Q: The target is a WYL domain-containing protein from Erysipelotrichales, and the binder is an antibody Fv. No binding was measured: the structures and the effects on binding alike come from a structure prediction model.

Target sequence: MQDIRKLDTSADALRNSFDPYAYSKTKMYMYSGEPVAVFLRCHKMILNDVIDQFGQEIILQETKDSDYFIARIYSTETGIMYYAMQYALYCEILEPSELRERVRNNLRKALSVYEKDKA

Starting antibody, heavy then light variable domain, each chain numbered sequentially: VH: QVQLVQSGGEVKKPGASVKVSCKASGYSLKLLDFSWVRQAPGQGLEWMGWIFPIAVITKYAQKVQGRVSMTIDTHTSTANMELRSLRSDDTAVYYCAKPFEFEVKSDDVLTLDVWGQGTTVTVSS VL: DVVMTQSPLSLPVTLGQPASISCRSSQSLRPSSNNDFLSWFQQRPGQSPRRLIYKASDRDSGVPDRFSGSGSGTDFTLKISRVEAEDVGVYYCMQDLLIRFTFGGGTKVEIK

Structure prediction before any mutation:
Amino acid sequence: MQDIRKLDTSADALRNSFDPYAYSKTKMYMYSGEPVAVFLRCHKMILNDVIDQFGQEIILQETKDSDYFIARIYSTETGIMYYAMQYALYCEILEPSELRERVRNNLRKALSVYEKDKA
Amino acid sequence: QVQLVQSGGEVKKPGASVKVSCKASGYSLKLLDFSWVRQAPGQGLEWMGWIFPIAVITKYAQKVQGRVSMTIDTHTSTANMELRSLRSDDTAVYYCAKPFEFEVKSDDVLTLDVWGQGTTVTVSS
Amino acid sequence: DVVMTQSPLSLPVTLGQPASISCRSSQSLRPSSNNDFLSWFQQRPGQSPRRLIYKASDRDSGVPDRFSGSGSGTDFTLKISRVEAEDVGVYYCMQDLLIRFTFGGGTKVEIK
Repeated sequence: MQDIRKLDTSADALRNSFDPYAYSKTKMYMYSGEPVAVFLRCHKMILNDVIDQFGQEIILQETKDSDYFIARIYSTETGIMYYAMQYALYCEILEPSELRERVRNNLRKALSVYEKDKA
Repeated sequence: QVQLVQSGGEVKKPGASVKVSCKASGYSLKLLDFSWVRQAPGQGLEWMGWIFPIAVITKYAQKVQGRVSMTIDTHTSTANMELRSLRSDDTAVYYCAKPFEFEVKSDDVLTLDVWGQGTTVTVSS
Repeated sequence: DVVMTQSPLSLPVTLGQPASISCRSSQSLRPSSNNDFLSWFQQRPGQSPRRLIYKASDRDSGVPDRFSGSGSGTDFTLKISRVEAEDVGVYYCMQDLLIRFTFGGGTKVEIK
């Protein structure tokens, strides 16, 4: 119980396609579906949060930039997609490229909701 | 260009502890994580555990859980594995290794397959 | 823990002939992505292990192209197209999808 993840608040930069308060702590990013292994490039400020959310099978690796690390996580695709959208300023999907592209497209769509002059 | 050099072999009695050291040269351990793998005489490879220093995370194989401690001293570029309460079936060559499989397509990540030379630990009365 | 089963345990081969080693996992190593989390290692006599193949089929840097990996899900194969004297040793598969990583029992390749 004492290692239960730190809940990140709606102050996250996305503002956004998620509302973390709509999810209970025990069900945030817990979605049904086939598991997938995903490599995330993460800013160090989300280190504790990504461990709290996905730490059961997490593998961590340092990068050449000391402000970032790589996390390989193993969880459902839907939960990972929502997490990547919520923390878009602090993490990037590296692999699989299909999921990376889906997040990229979703972020373009989200941005266009706030901008009318995008070509 | 990266080398892992391990401490010398040891002979121990049952119930003792052993500490195996692994020193990296050619780069900072700050950029690495480590695994430990052992091999009993005439047997296959057995993964023992993994440590990632930036997050203070260790993952140990079930068989050694509770008897093993893995640490990294980034100042001296040295990884240490301590195995306590030694038994005769802990007789093995102990290898330190830099990640087996953690390959991702990114210029930002160092992906290496580097193994130490091995350290023989013999547990006998 | 994921159980990794190799066959055969011993594989005598003639120089210049092909060799084939099988590895089976107790559960799929291919999540809904298109990658398999399976590696092959070579251990020459008296030496430390060396990775040959990762992601089931990708050769590591400096590994000769006579080594190839194939298979997916639970069934994997390492092939050596033309065995050379330096290929003598023990070959291990390993899964790295789930922590605690596990090795197969090994396949000893010998020259007849």

Take this as the reference. How does the mutant with heavy-chain I57K (CDR-H2), heavy-chain E101Y (CDR-H3) and light-chain L98R (CDR-L3) stack up against it on binding?

A: Ahead of it, by prediction, so it becomes the new reference. Light-chain L98 packs on target Y74; R98 keeps that contact and adds a salt bridge with target E57. The likely reason is charge, since a basic side chain suits an acidic neighbour. Heavy-chain K57 only grazes target I51, where I57 packed, and position 101 has no steady contact before or after. The three swaps came together, so R98 can't claim all the credit.

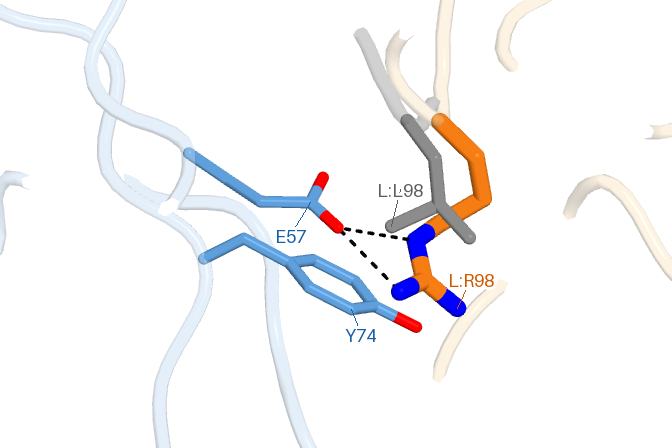
Light-chain L98R near target E57 and Y74, with the old side chain in gray, the new one in orange and the target's residues in blue. Each close-up shows one of several predicted models, with close polar atoms joined by dashes; the text follows the consensus of the predictions, so the two can differ.

Q: In what direction, if any, would heavy-chain D108E (CDR-H3) with light-chain R98K (CDR-L3) move binding to the target?

A: Sharply downward, in the model, so the reference stays. Heavy-chain E108 keeps the salt bridge with target R41 and the backbone hydrogen bond with target K64. Light-chain K98 still packs on target Y74 but loses the salt bridge with target E57, and heavy-chain W50 no longer packs on target I59. The lost salt bridge may contribute, but these contacts don't fully explain so large a drop.

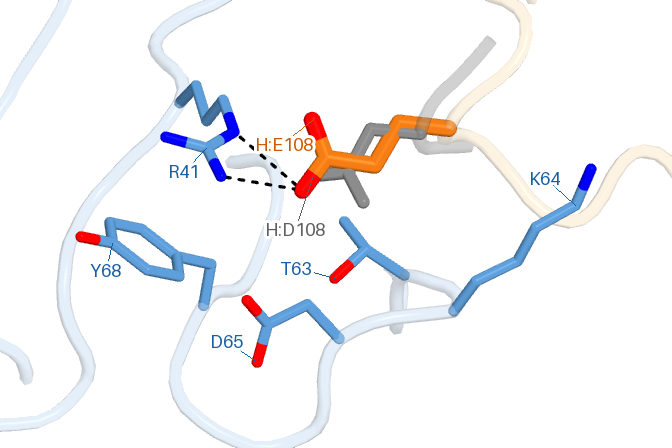
Heavy-chain D108E near target R41, T63 and K64.

Q: Tell me if light-chain S33N (CDR-L1), D96G and L97E (both CDR-L3) compromise binding.

A: Yes, binding is predicted to be badly compromised, and the reference is unchanged. In the reference, light-chain D96 and L97 both make backbone hydrogen bonds to target R72, L97 also packs on target Y74, and S33 just brushes target P96 and E98. The mutant's interface is too uncertain to read new contacts. L97E probably hurts by putting a charge where a nonpolar side chain met an aromatic ring, though the other swaps may share the blame.

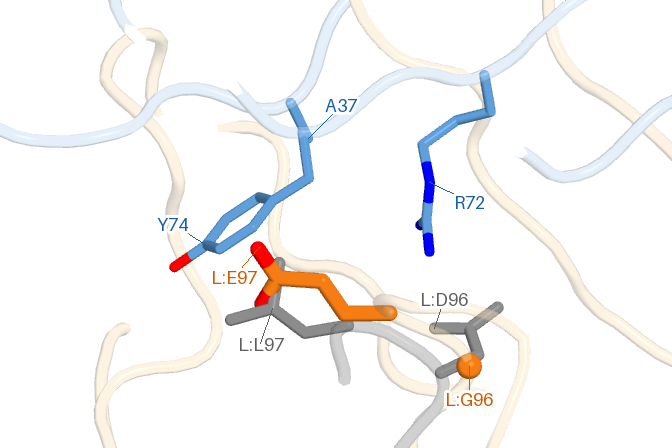
Light-chain L97E and D96G near target A37, R72 and Y74, with the mutant laid onto the earlier design's pose.

Q: Characterise the effect of heavy-chain L110E (CDR-H3) with light-chain S32A (CDR-L1) on binding to the target.

A: Neutral: predicted binding is about unaltered, and the reference is kept. Heavy-chain L110 packs on target E62 and K64; E110 keeps only K64, where its opposite charge may compensate for what is lost. Heavy-chain Y27 also gives up its hydrogen bond to target E62, while V104 gains packing on target I70. Light-chain position 32 makes only slight contact with the target either way.

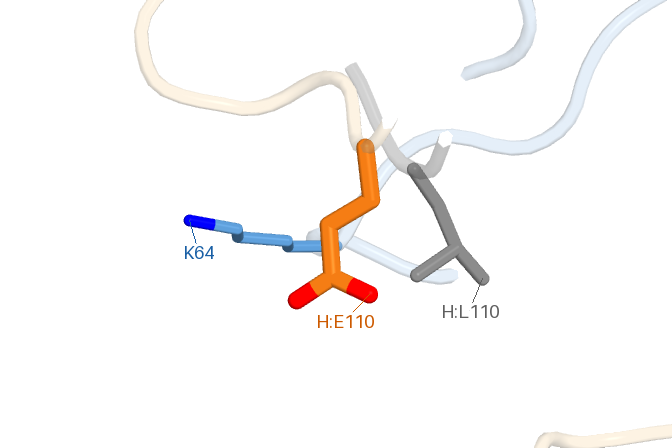
Heavy-chain L110E near target K64, with the old binder laid onto the new pose.

Q: Would heavy-chain V109I (CDR-H3) with light-chain P31R and S32K (both CDR-L1) hurt the binder's grip on the target?

A: Yes, it is predicted to weaken binding greatly, so the reference stands. Heavy-chain V109 packs on target I70 in the reference. Light-chain P31 lightly touches target P35, V36, A37 and Y74, and S32 touches P35. The mutant's contacts can't be read with confidence. One plausible reason is that P31R brings a charge to a mostly nonpolar patch, but the swaps aren't separated.

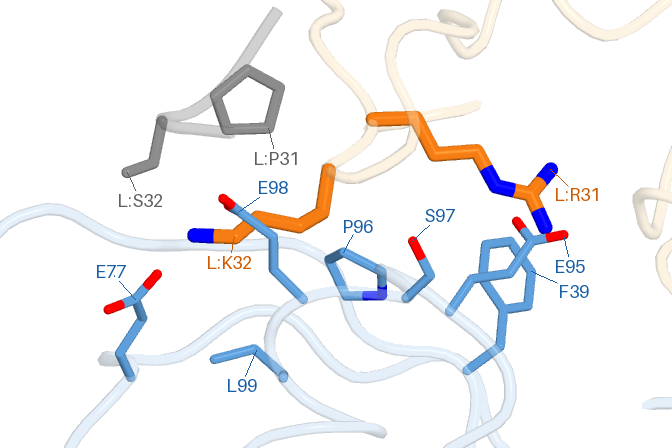
Light-chain P31R and S32K near target F39, E77, P96 and E98, with the mutant laid onto the earlier design's pose.

Q: How does the mutant with heavy-chain E103Q and K105P (both CDR-H3) and light-chain S33K (CDR-L1) stack up against the reference?

A: Ahead of it, by prediction, and it takes over as the reference. Light-chain S33 only skims target P96 and E98; K33 packs on both and forms salt bridges with target E77 and E98. That match of opposite charges is the likeliest help, despite target R102 lying close by with a like charge. Heavy-chain K105 gives up a backbone hydrogen bond to target E95, which P105 and Q103 now touch only lightly. No swap was tested alone.

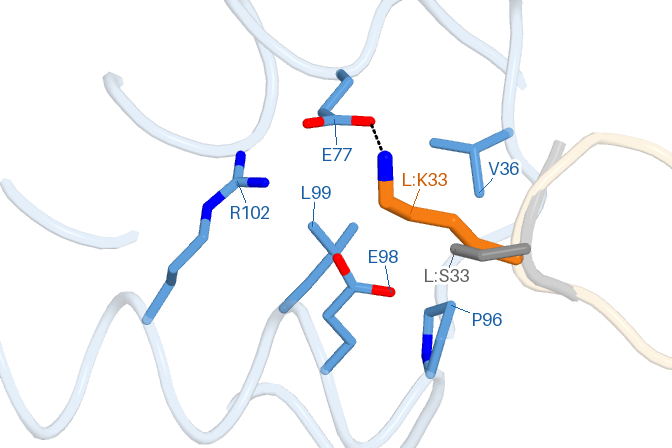
Light-chain S33K near target E77, P96, E98 and R102.

Q: In what direction, if any, would light-chain R98Q and I99L (both CDR-L3) move binding?

A: Strongly downward, by prediction; the reference holds. Light-chain R98 has a salt bridge with target E57 and packs on E57 and Y74, while I99 packs on target E57 and I59. The mutant's interface isn't modelled confidently enough to show what replaces them. Q98 has no charge to pair with E57, which may explain part of the loss; the share due to I99L is unknown.

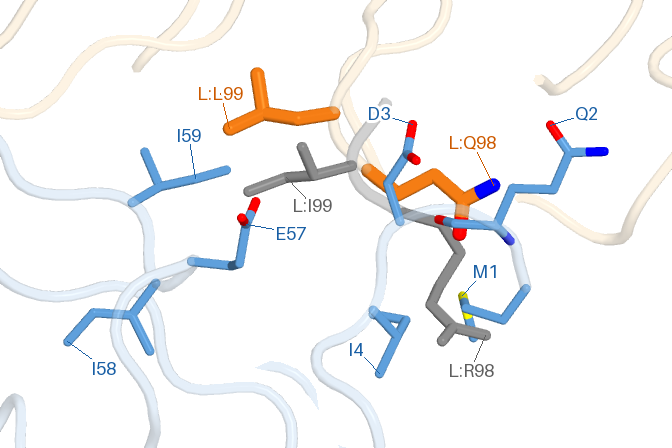
Light-chain R98Q and I99L near target E57, I58 and I59.

Q: Tell me if heavy-chain F52R (CDR-H2) with light-chain L97A (CDR-L3) compromises binding.

A: Yes, severely, according to the model, and the reference remains. Heavy-chain F52 packs on target I59 and L60; R52 keeps L60 and adds side-chain hydrogen bonds to the backbone of target Q56 and I58. Light-chain A97 loses both the backbone hydrogen bond to target R72 and the packing on target Y74. The whole pose shifts, and light-chain K33 loses its packing on target E77, P96 and E98. The lost nonpolar contact probably outweighs the new polar bonds.

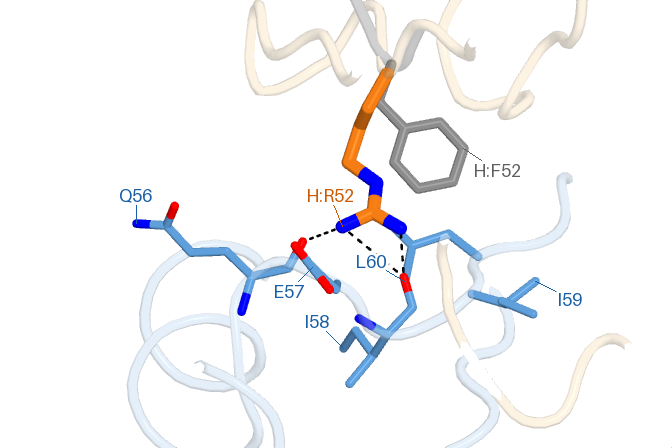
Heavy-chain F52R near target Q56, I58, I59 and L60, with the old binder laid onto the new pose.

Q: Characterise the effect of heavy-chain K30T (CDR-H1), K57D (CDR-H2) and V104P (CDR-H3) on binding.

A: Unfavourable: predicted binding suffers heavily, and the reference is retained. Heavy-chain V104 packs on target F39 and L94, whereas K30 and K57 have no steady contact with the target. The mutant's own contacts are too uncertain to read, so nothing here shows which swap does the damage.

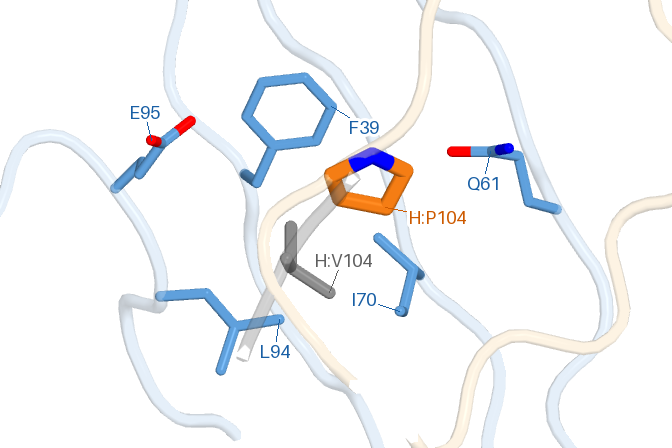
Heavy-chain V104P near target F39, I70, L94 and E95.

Q: Would heavy-chain D33S (CDR-H1) with heavy-chain L112D (CDR-H3) hurt the binder's grip on the target?

A: No, it is predicted to improve it, and this mutant becomes the reference. Heavy-chain D33 merely brushes target L60 and Q61; S33 makes a side-chain hydrogen bond to the backbone of L60 and a backbone hydrogen bond to target E62. Heavy-chain K98 also gains a salt bridge with E62. Removing a negative charge near acidic E62 probably helps. Position 112 has no steady contact before or after, so any part it plays is unexplained.

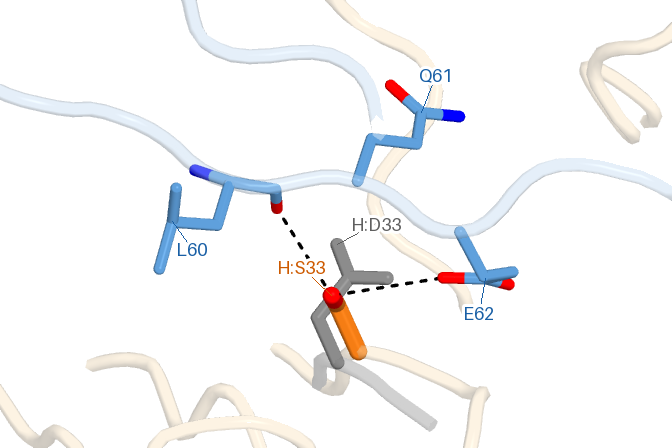
Heavy-chain D33S near target L60, Q61 and E62.

Q: How does the mutant with heavy-chain F52Y (CDR-H2), heavy-chain L110I (CDR-H3) and light-chain D96R (CDR-L3) stack up against the reference?

A: Behind it, by prediction, so the reference doesn't change. Heavy-chain Y52 keeps F52's packing on target I59 and L60, and adds packing on I58 and a side-chain hydrogen bond to its backbone. Heavy-chain I110 keeps the backbone hydrogen bond to target Q61 and packs on E62. Light-chain R96 keeps the backbone hydrogen bond to target R72, but places like charges near each other, a possible reason for the loss.

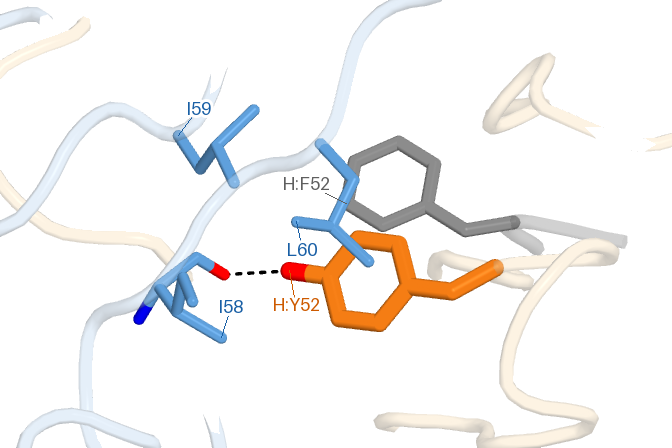
Heavy-chain F52Y near target I58, I59 and L60.

Q: In what direction, if any, would heavy-chain L32F (CDR-H1), heavy-chain P105L (CDR-H3) and light-chain N34K (CDR-L1) move binding?

A: Downward, in the model; the reference stays put. Heavy-chain F32 keeps L32's packing on target E62 and gains a backbone hydrogen bond to it. Heavy-chain P105 packs on target F39, L94 and E95, but L105 only grazes the last two. Light-chain N34 packs on target A37 and hydrogen-bonds to its backbone; K34 swaps this for a salt bridge with target E98, where K33 loses its packing. The lost contacts probably outweigh the gains, with no single swap to blame.

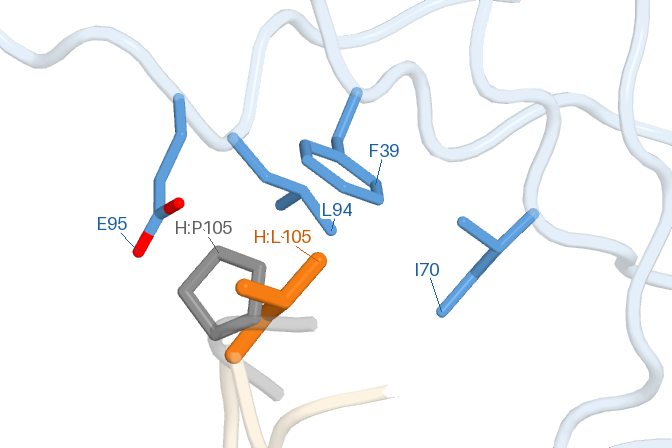
Heavy-chain P105L near target F39, L94 and E95.

Q: Tell me if heavy-chain I54L (CDR-H2) with heavy-chain V104P (CDR-H3) compromises binding.

A: No, predicted binding is about level, and the reference is kept. Heavy-chain L54 packs on target L47 just as I54 does, as expected of two similar nonpolar side chains. V104 packs on target F39 and I70, while P104 only grazes Q61, yet little is lost overall. V104P was also in the mutant with K30T and K57D, so it is unlikely to explain that large drop alone.

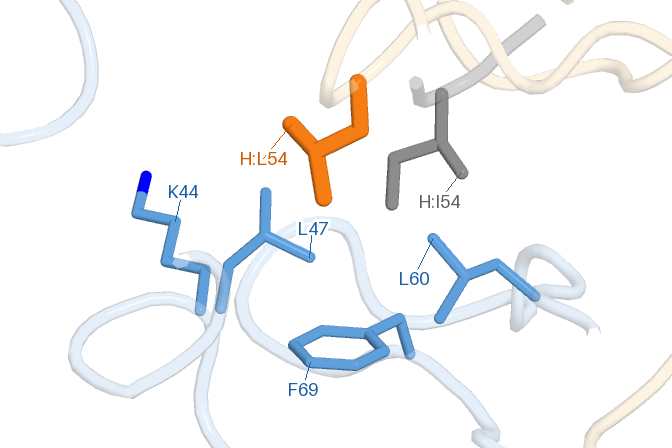
Heavy-chain I54L near target L47, L60 and F69.

Q: Characterise the effect of heavy-chain K98R and T111W (both CDR-H3) on binding.

A: Neutral: predicted binding is roughly unaltered, so the reference stands. Heavy-chain R98 keeps K98's salt bridge with target E62, as a side chain of the same charge can. T111 only brushes target Q61, and W111 finds no steady contact. Elsewhere, heavy-chain D107 loses its backbone hydrogen bond to target K64, while light-chain K55 gains a salt bridge with target E95.

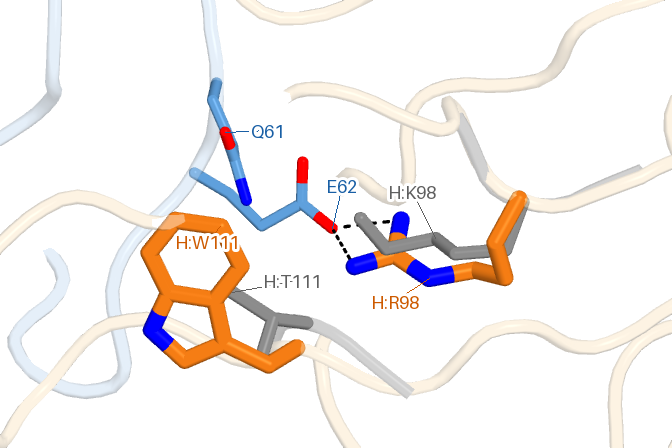
Heavy-chain K98R and T111W near target Q61 and E62.

Q: Would heavy-chain F52S (CDR-H2) with light-chain S32I (CDR-L1) and L97M (CDR-L3) hurt the binder's grip on the target?

A: Yes, it is predicted to weaken binding greatly, and the reference is unchanged. Heavy-chain F52 packs on target I59 and L60; S52 barely reaches L60, and this loss of nonpolar bulk is a likely cause. Light-chain I32 gains packing on target A37, F39 and P96. M97 keeps the backbone hydrogen bond to target R72 but loses L97's packing on Y74. The salt bridges from heavy-chain K98 to target E62 and light-chain K33 to target E77 also go.

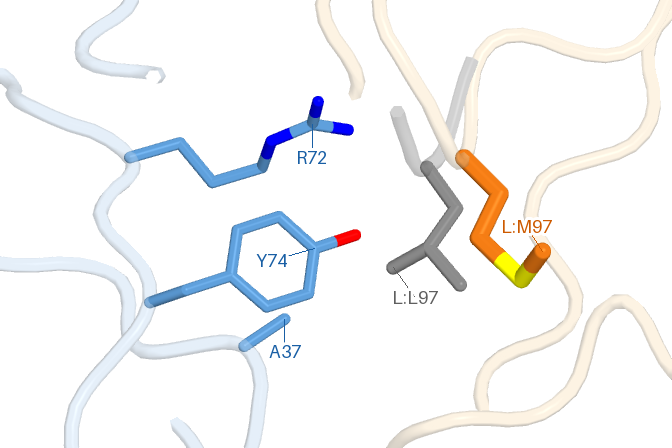
Light-chain L97M near target A37, R72 and Y74.

Q: Which design is best overall, and what does it carry?

A: The mutant that brought in heavy-chain D33S and L112D. It also carries heavy-chain I57K, E101Y, E103Q and K105P, and light-chain L98R and S33K. Its predicted binding is far better than the starting antibody's.

Final antibody, heavy then light variable domain: VH: QVQLVQSGGEVKKPGASVKVSCKASGYSLKLLSFSWVRQAPGQGLEWMGWIFPIAVKTKYAQKVQGRVSMTIDTHTSTANMELRSLRSDDTAVYYCAKPFYFQVPSDDVLTDDVWGQGTTVTVSS VL: DVVMTQSPLSLPVTLGQPASISCRSSQSLRPSKNNDFLSWFQQRPGQSPRRLIYKASDRDSGVPDRFSGSGSGTDFTLKISRVEAEDVGVYYCMQDLRIRFTFGGGTKVEIK

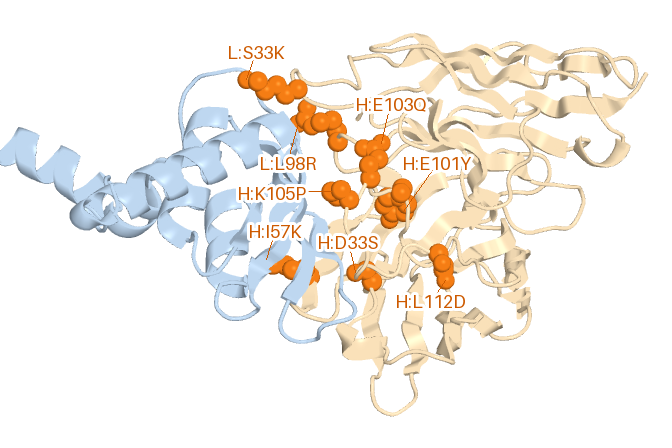
The whole final complex, with the target in pale blue, the binder in pale orange and the side chains that differ from the start as orange spheres.

Q: What does this target want from a binder?

A: The predictions favor basic side chains facing its acids: light-chain R98 at target E57, light-chain K33 at E77 and E98, and heavy-chain K98 or R98 at E62. At light-chain 98, both K and Q appear only in much weaker mutants, so arginine looks the safest choice.

They also favor nonpolar side chains over target I59, L60 and Y74. Heavy-chain 52 seems to need an aromatic: R and S sit in far weaker mutants, and Y in a moderately weaker one. Light-chain 97 seems to need leucine, since E, A and M all come with large losses. Heavy-chain P105 suits target F39, L94 and E95, and a small polar S33 on the heavy chain suits L60 and E62.

What to avoid, again by prediction, is an acid at heavy-chain 33 beside E62, arginine at light-chain 96 beside R72, and new charges at light-chain 31 and 32. Heavy-chain 54, 104 and 110 look more tolerant, since I54L, V104P and L110E each appear in a mutant level with its reference. Most swaps were tested in groups, so these lessons are leads, not proofs.